Designing a minibinder for a YjbQ family protein

The target is a YjbQ family protein from Pseudomonadota.

Target sequence: MRQEFFTLELVTNGQKLYEFTENTLHWIDDLNLNNGLLNLSIQHTSASLIVQENADPDVRIDLKNYFNKLVPMDENLYIHKSEGKDDMPAHIKSALTNNQISLSIKDKKLLLGTWQGLYLFEHRTSKHKRKIIHHYFGD

Starting binder sequence: MIEEVERKVDASASADEMVAVVQDILKNIRITQSEFWKIKQIIFRWLYEHGVNPYAYDFSYENPKFYIKKQ

Modelled complex:
């Protein structure tokens, strides 16, 4: 039973999806991870993880814009206001999305479909450092 | 090799030319999944910039080979 841990740190600057697929694939290759499960977890409450299309950037633009319509930065809607206009909306967007992704590795291949990328979905409007825990469990 | 792929993709005038160039570069080369991913993103960017539907192509990686097939 082999376990491996890696903390990926990404710098974000504003609301969008930040792809990190290449970082994950590089880590799998460097450690020669063969067969197992990979769990990705974000260590934040105002950003989230999503598996989404990486071929057409319009998909990601539409997602960002839709979530801003769904959860507006309108201070009249929330009682939690002390951390800025974007904070409570970011918590809600995180609650509506995922804080982890579970993926299979087989024969050194991360099993992603052709169109799937791994994304950090930043919900805050300013610059942040975000940590994504990679946890491999396999052989 | 990635820089050569990117340069020749960027110089391509059509989707069929671009695919043929990538296939020729890679036909005798072994690549990692990370390299496959990077090449695929170079191709996706070219397709987007030229208004070509990426769903017209099938991309796959079967270690250590990259495959492109027109659908």

All structures here are computer models, so every binding outcome is a prediction rather than a measurement.

1. What does W37F/Q41M do to the starting design? Result: This design is expected to be a stronger binder and becomes the parent. The binder's Trp37 hydrogen-bonds to target Glu19 and lies against Thr21, Leu25 and Leu112, while the smaller Phe37 nestles among Glu19, Thr21, Glu22 and Leu25. Further along the same helix, Met41 still touches target Asn54 but gives up glutamine's hydrogen bonds. Better nonpolar fit may outweigh the lost bonds.

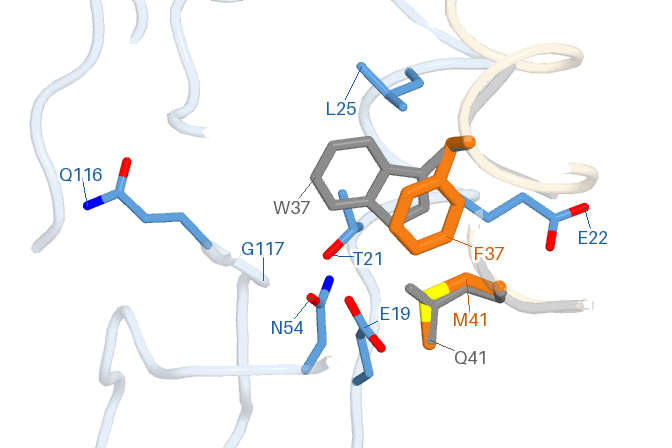
W37F/Q41M near target Glu19, Thr21, Glu22, Leu25 and Asn54, with old side chains gray, new ones orange and target residues blue. These views use one predicted model apiece and draw its polar contacts as dashes; some don't hold up in repeat predictions, and the text doesn't count them.

2. How does the parent take Q33M/F59L? Result: A much weaker binder is expected. In the parent, Gln33 rests against target Leu25, Lys109 and Leu110 and hydrogen-bonds to the Leu110 backbone, a bond methionine cannot replace. The binder's Phe59, on a strand, covers target Thr114 and Trp115, where leucine would offer less surface. The variant has no reliable modeled position, so these explanations rest on the parent alone.

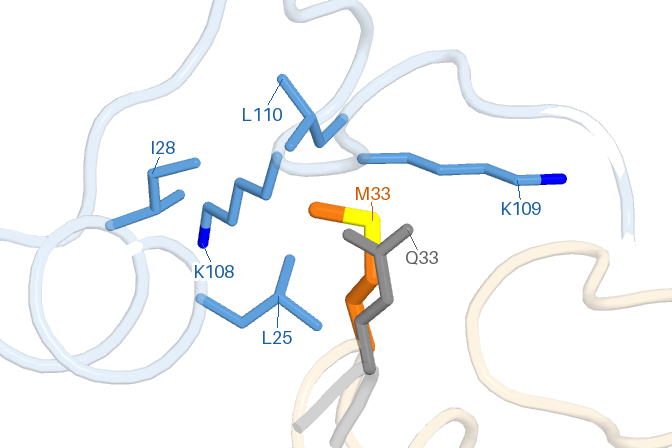
Q33M beside target Leu25, Lys109 and Leu110.

3. What about E49R/P54I? Result: This one is expected to bind more weakly. Binder position 49 has no steady target contact with either side chain. In the binder's loop, Pro54 touches target Ala55 and Trp115, but Ile54 keeps only Ala55. The binder's Met41 and Phe44 also leave target Asn54, and its Tyr48 loses a hydrogen bond to target Asp58. The branched isoleucine may nudge the neighboring helix away.

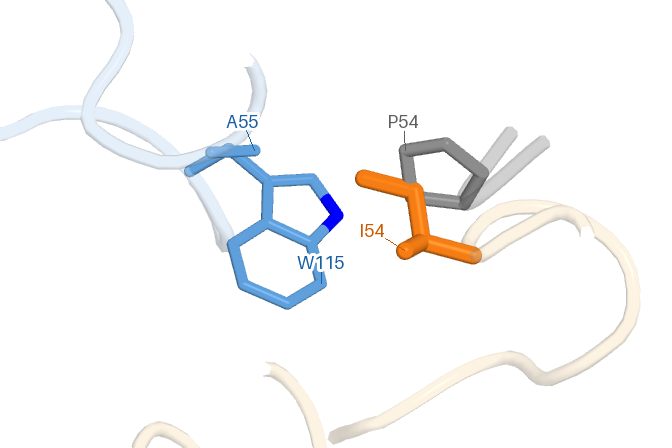
P54I next to target Ala55 and Trp115.

4. Where does Q33D/F37M lead? Result: The expectation is a far weaker binder, with no dependable placement on the target. Aspartate is shorter than the binder's Gln33 and lacks the amide to donate a hydrogen bond to the target's Leu110 backbone. Methionine replaces the flat ring of Phe37 with a flexible chain. Both parent residues touch target Leu25, so either substitution could loosen that patch.

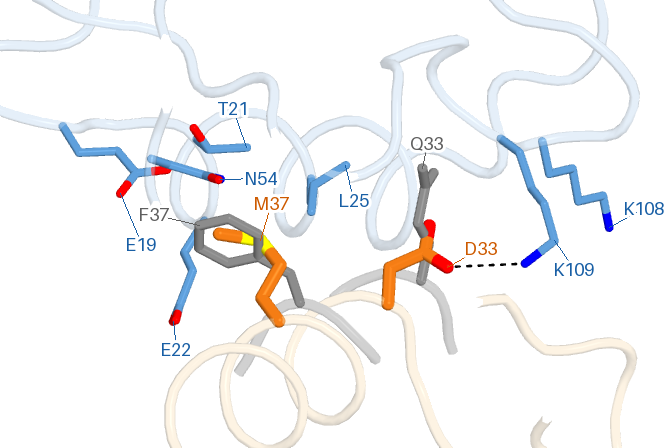
Q33D/F37M with target Glu19, Thr21, Glu22, Leu25 and Lys109.

5. What happens with K38R/M41Q? Result: Expect a binder of about the same strength, so the parent stays. The binder's Lys38 forms a salt bridge with target Glu22, which Arg38 only grazes here. Gln41 restores the original hydrogen bonds to target Asn54. The effects may cancel, or both may be small. The latter would suggest that Phe37 supplied the gain in design 1.

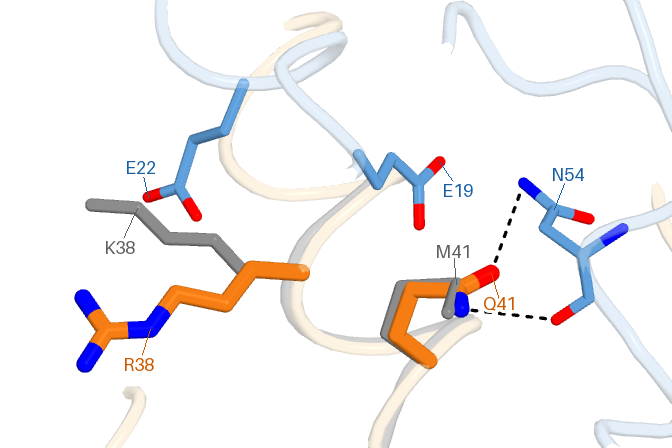
K38R/M41Q near target Glu19, Glu22 and Asn54.

6. How does S34N/F44N fare? Result: It is expected to be a weaker binder. Binder residue 34 touches target Leu25 either way. The binder's Phe44 spans target Asn54, Ala55 and Trp115, whereas Asn44 drops Asn54 and adds a hydrogen bond to the Ala55 backbone. The bond from binder Tyr48 to target Asp58 also disappears. A small polar group seems a poor trade for a ring beside the target's tryptophan.

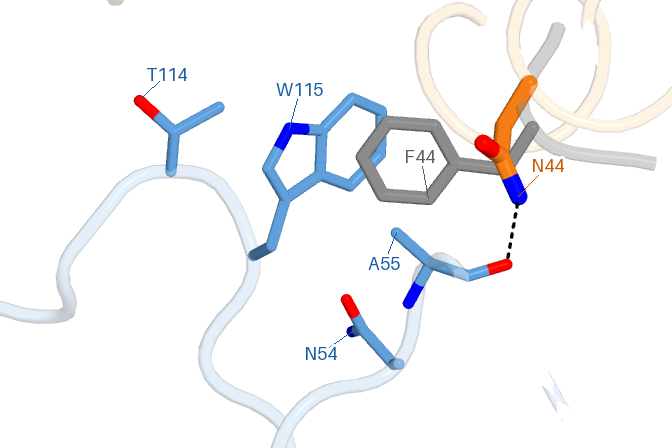
F44N among target Asn54, Ala55 and Trp115.

7. What comes of K38N/F44L? Result: A far weaker binder is expected. The binder's neutral Asn38 still meets target Glu22 but cannot form a salt bridge. Leu44 reaches only target Ala55, giving up Asn54 and Trp115. Binder Pro54 also loses target Trp115, and binder Phe59 loses its backbone hydrogen bond to target Thr114. Leucine is nonpolar like phenylalanine, but perhaps lacks the size and shape to hold this region together.

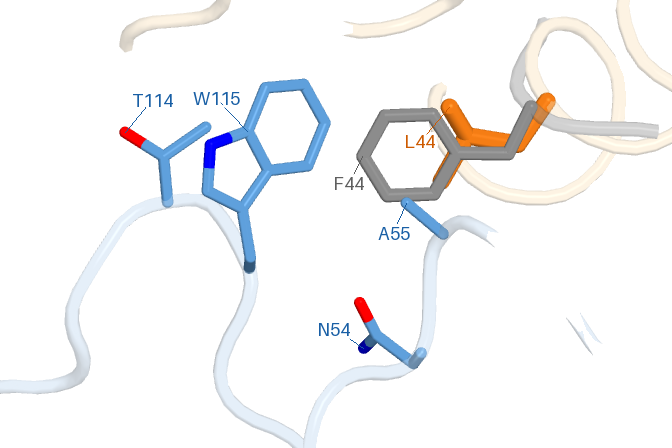
F44L with target Asn54, Ala55, Thr114 and Trp115.

8. And Q33Y/Y48R? Result: This design is expected to bind much more weakly, and its position on the target is uncertain. A bulky tyrosine may not fit where the binder's Gln33 bonds to the target's Leu110 backbone. The parent's Tyr48 leans on target Pro57 and hydrogen-bonds to target Asp58. Arginine could in principle pair with that aspartate, but lacks a ring to lay against the proline.

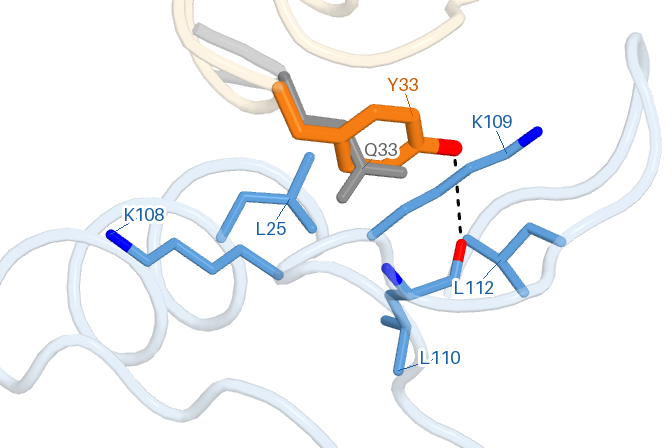
Q33Y beside target Leu25, Lys109, Leu110 and Leu112.

9. What is the effect of S34P/K38R? Result: A stronger binder is expected, and it takes over as parent. The binder's Ser34 touches only target Leu25, while Pro34 also reaches His26 and Asp29. Proline is often comfortable in a helix's first turn, as here, and may stiffen it. Arg38 keeps the salt bridge to target Glu22. K38R brought no net gain in design 5, which points toward the proline without isolating it.

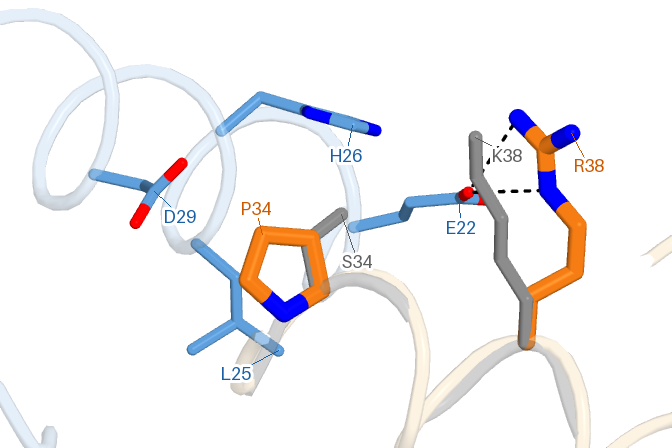
S34P/K38R facing target Glu22, Leu25, His26 and Asp29.

10. How does P34E/K40E compare? Result: It is expected to be a much weaker binder, and no trustworthy arrangement of the complex emerges. Replacing the binder's Pro34 would put a negative charge near target Glu22 and Asp29, inviting repulsion. The parent's Lys40 donates a hydrogen bond to the target's Thr114 backbone, which a charged glutamate cannot do. Either could account for the decline.

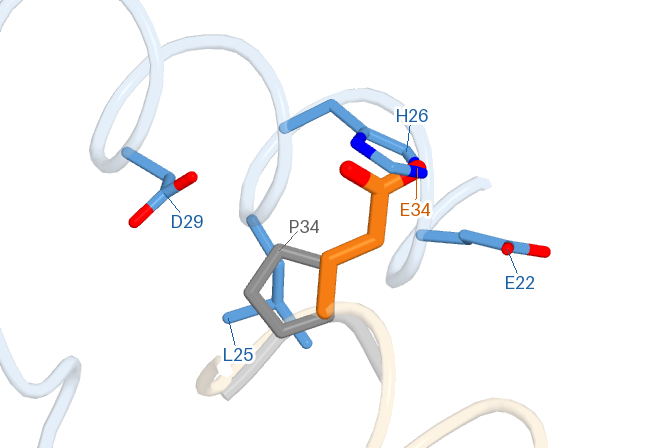
P34E, laid onto the parent's pose, near target Glu22, Leu25, His26 and Asp29.

11. What does P54A/Y55K do in the binder's loop? Result: The design is expected to be a stronger binder and is the new parent. The binder's Tyr55 hydrogen-bonds to target Glu53, and Lys55 turns this into a salt bridge while keeping contact with target Trp115. Binder Pro54 touches only target Ala55 in the outgoing parent, and Ala54 meets Trp115 instead. Charge pairing is a plausible cause, though the smaller alanine may help too.

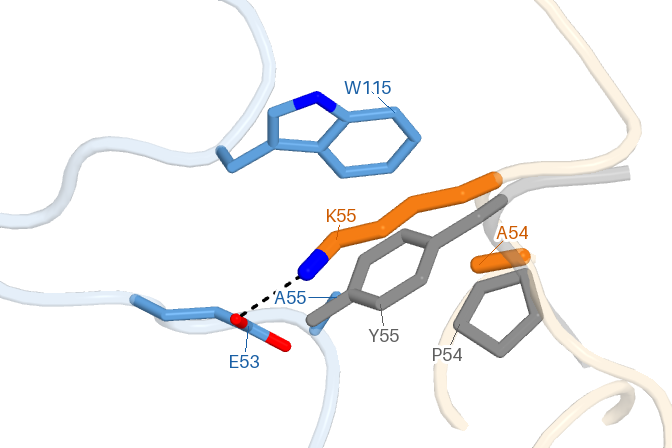
P54A/Y55K beside target Glu53, Ala55 and Trp115.

12. What follows from F37L/Y61F? Result: This time a weaker binder is expected. The binder's Leu37 keeps target Thr21, Glu22 and Leu25 but falls short of Glu19. On the binder's strand, Phe61 preserves both tyrosine's contact with target Lys109 and the backbone hydrogen bond to it. The visible loss is at position 37, suggesting that a ring fills that site better.

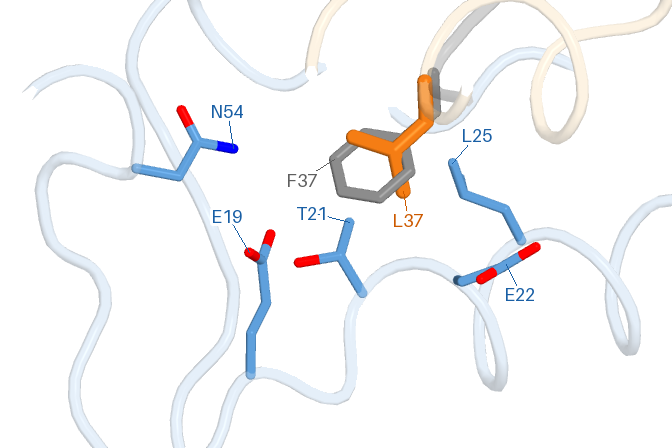
F37L among target Glu19, Thr21, Glu22 and Leu25.

13. How about R38L/K40R? Result: It is expected to bind far more weakly. The binder's Arg38 only brushes target Glu22 in this parent, and Leu38 settles against it. Arg40 retains lysine's hydrogen bond to the target's Thr114 backbone and adds contact with that residue. These contacts do not explain the drop, although losing a positive charge near Glu22 might contribute.

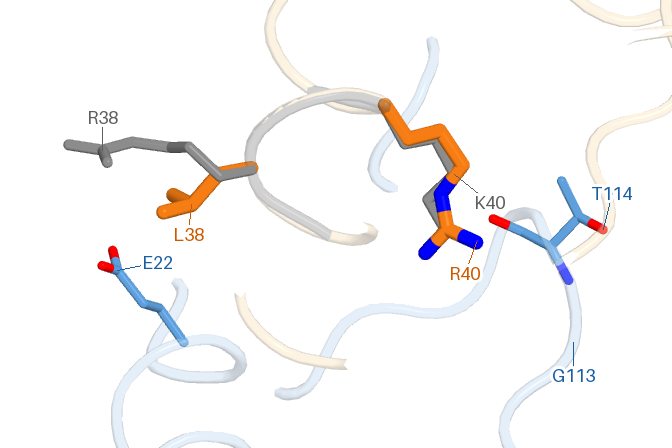
R38L/K40R with target Glu22, Gly113 and Thr114.

14. Where does P34S/F59Y leave the design? Result: Expect a weaker binder. The binder's Ser34 keeps target Leu25 and hydrogen-bonds to His26, but both it and binder Thr32 are out of touch with target Asp29. Tyr59 still covers target Thr114 and Trp115 but loses the backbone hydrogen bond. Binder Arg38 gains contact with target Glu22, while binder Tyr48 and Ala54 lose target Asp56 and Trp115, respectively. The interface seems to loosen at both ends.

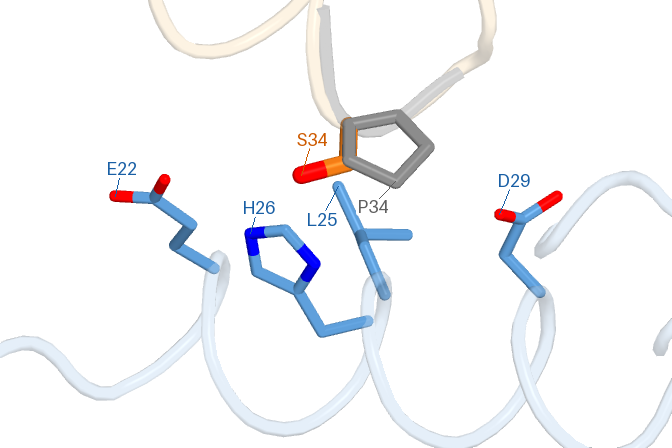
P34S near target Glu22, Leu25, His26 and Asp29.

15. What does F44L/Y61N bring? Result: The pair is expected to make a weaker binder. The binder's Leu44 holds target Ala55 and Trp115 but misses Asn54. Asn61 scarcely reaches target Lys109 and lacks the backbone bond to it. Binder Tyr48 draws back from target Asp56 and Asp58. As in design 7, binder Phe59 loses its backbone bond to target Thr114, hinting that Phe44 helps seat the strand.

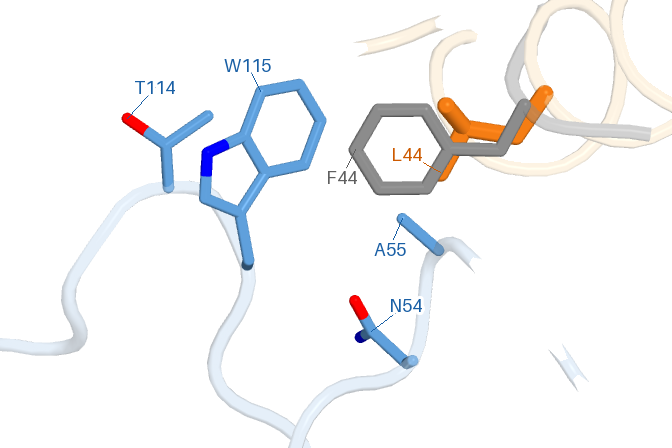
F44L beside target Asn54, Ala55, Thr114 and Trp115.

16. How does the parent respond to K40M/N63S? Result: A much weaker binder is expected, with no reliable docking position. Methionine resembles the binder's Lys40 in shape but has no amino group to bond with the target's Thr114 backbone. The binder's Asn63, in a loop, only skims target Asp107. That makes K40M the likelier cause.

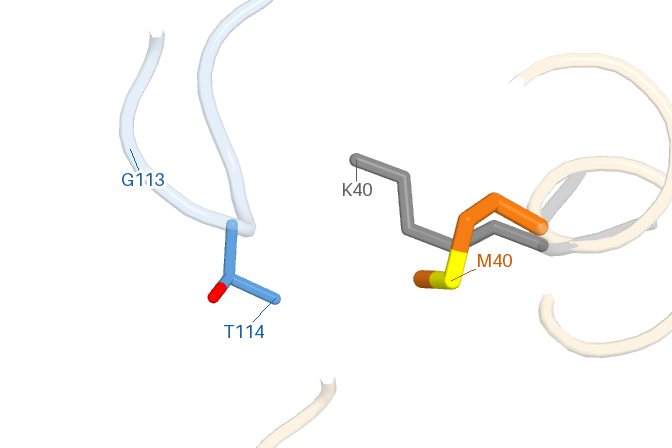
K40M, laid onto the parent's pose, by target Gly113 and Thr114.

17. What happens with F37I/D58L? Result: This design is expected to be a far weaker binder. The binder's Ile37 keeps only target Leu25, abandoning Glu19, Thr21 and Glu22, though binder Arg38 now lies against Glu22. The binder's Asp58 is marginally in touch with target Thr114, and Leu58 has no steady contact. Isoleucine branches close to the backbone and probably cannot spread across the site as phenylalanine does.

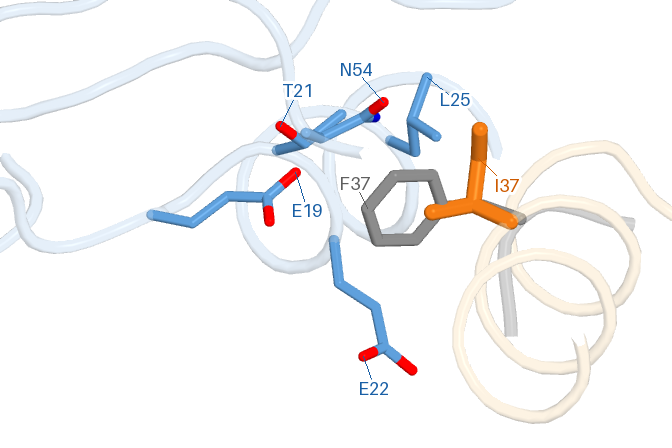
F37I with target Glu19, Thr21, Glu22 and Leu25.

18. What about K40Y/Y48L? Result: Expected binding is much weaker. The binder's Tyr40 lies against target Thr114 and Trp115 but lacks lysine's hydrogen bond. Leu48 loses Tyr48's whole hold on target Asp56, Pro57 and Asp58, and binder Met41 and Phe44 leave target Asn54. Binder Glu62 gains a salt bridge to target Lys109, and binder Asn63 bonds to the target's Asp107 backbone, but these apparently do not compensate.

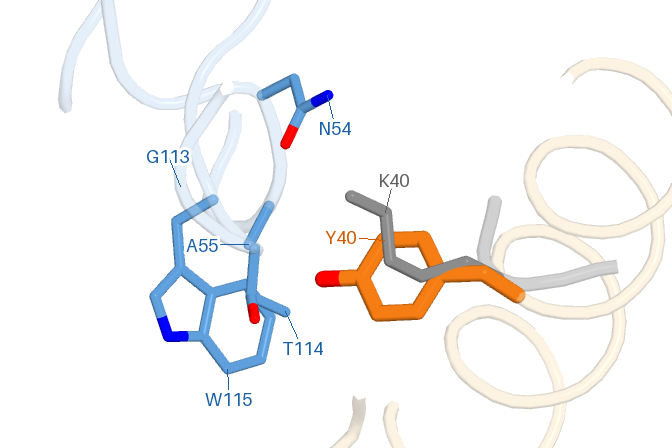
K40Y near target Gly113, Thr114 and Trp115.

The best design overall is design 11, which carries S34P/W37F/K38R/Q41M/P54A/Y55K and is expected to be a far stronger binder than the start.

Final binder sequence: MIEEVERKVDASASADEMVAVVQDILKNIRITQPEFFRIKMIIFRWLYEHGVNAKAYDFSYENPKFYIKKQ

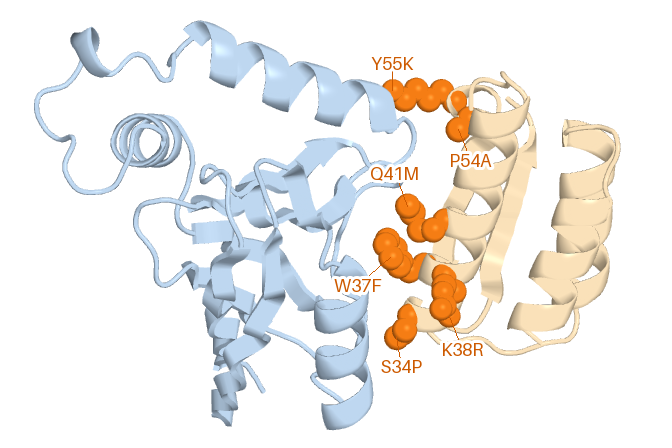
The final complex, with the target pale blue, the binder pale orange and side chains that differ from the start as orange spheres.

So what does this target want? Substitutions came in pairs, so each preference is an inference. On the binder's helix, the predictions favor Pro34 against target Leu25, His26 and Asp29, along with a row of aromatic rings: Phe37 between target Glu19 and Leu25, Phe44 over target Asn54, Ala55 and Trp115, and Tyr48 on the target loop from Asp56 to Asp58. They also favor keeping the binder's hydrogen-bond donors Gln33 and Lys40, which meet the target backbone at Leu110 and Thr114.

Positive side chains at binder positions 38 and 55 suit target Glu22 and Glu53, with a small Ala54 beside target Trp115. Binder position 41 appears to accept methionine or glutamine. On the binder's strand, Phe59 and Tyr61 supply both ring contacts and backbone bonds, to target Thr114 and Lys109 respectively.

The predictions argue against trading the binder's interface rings for aliphatic or small polar side chains, placing an acid at position 34, removing the positive charge at 38, or replacing Gln33 or Lys40, even with arginine in place of the lysine.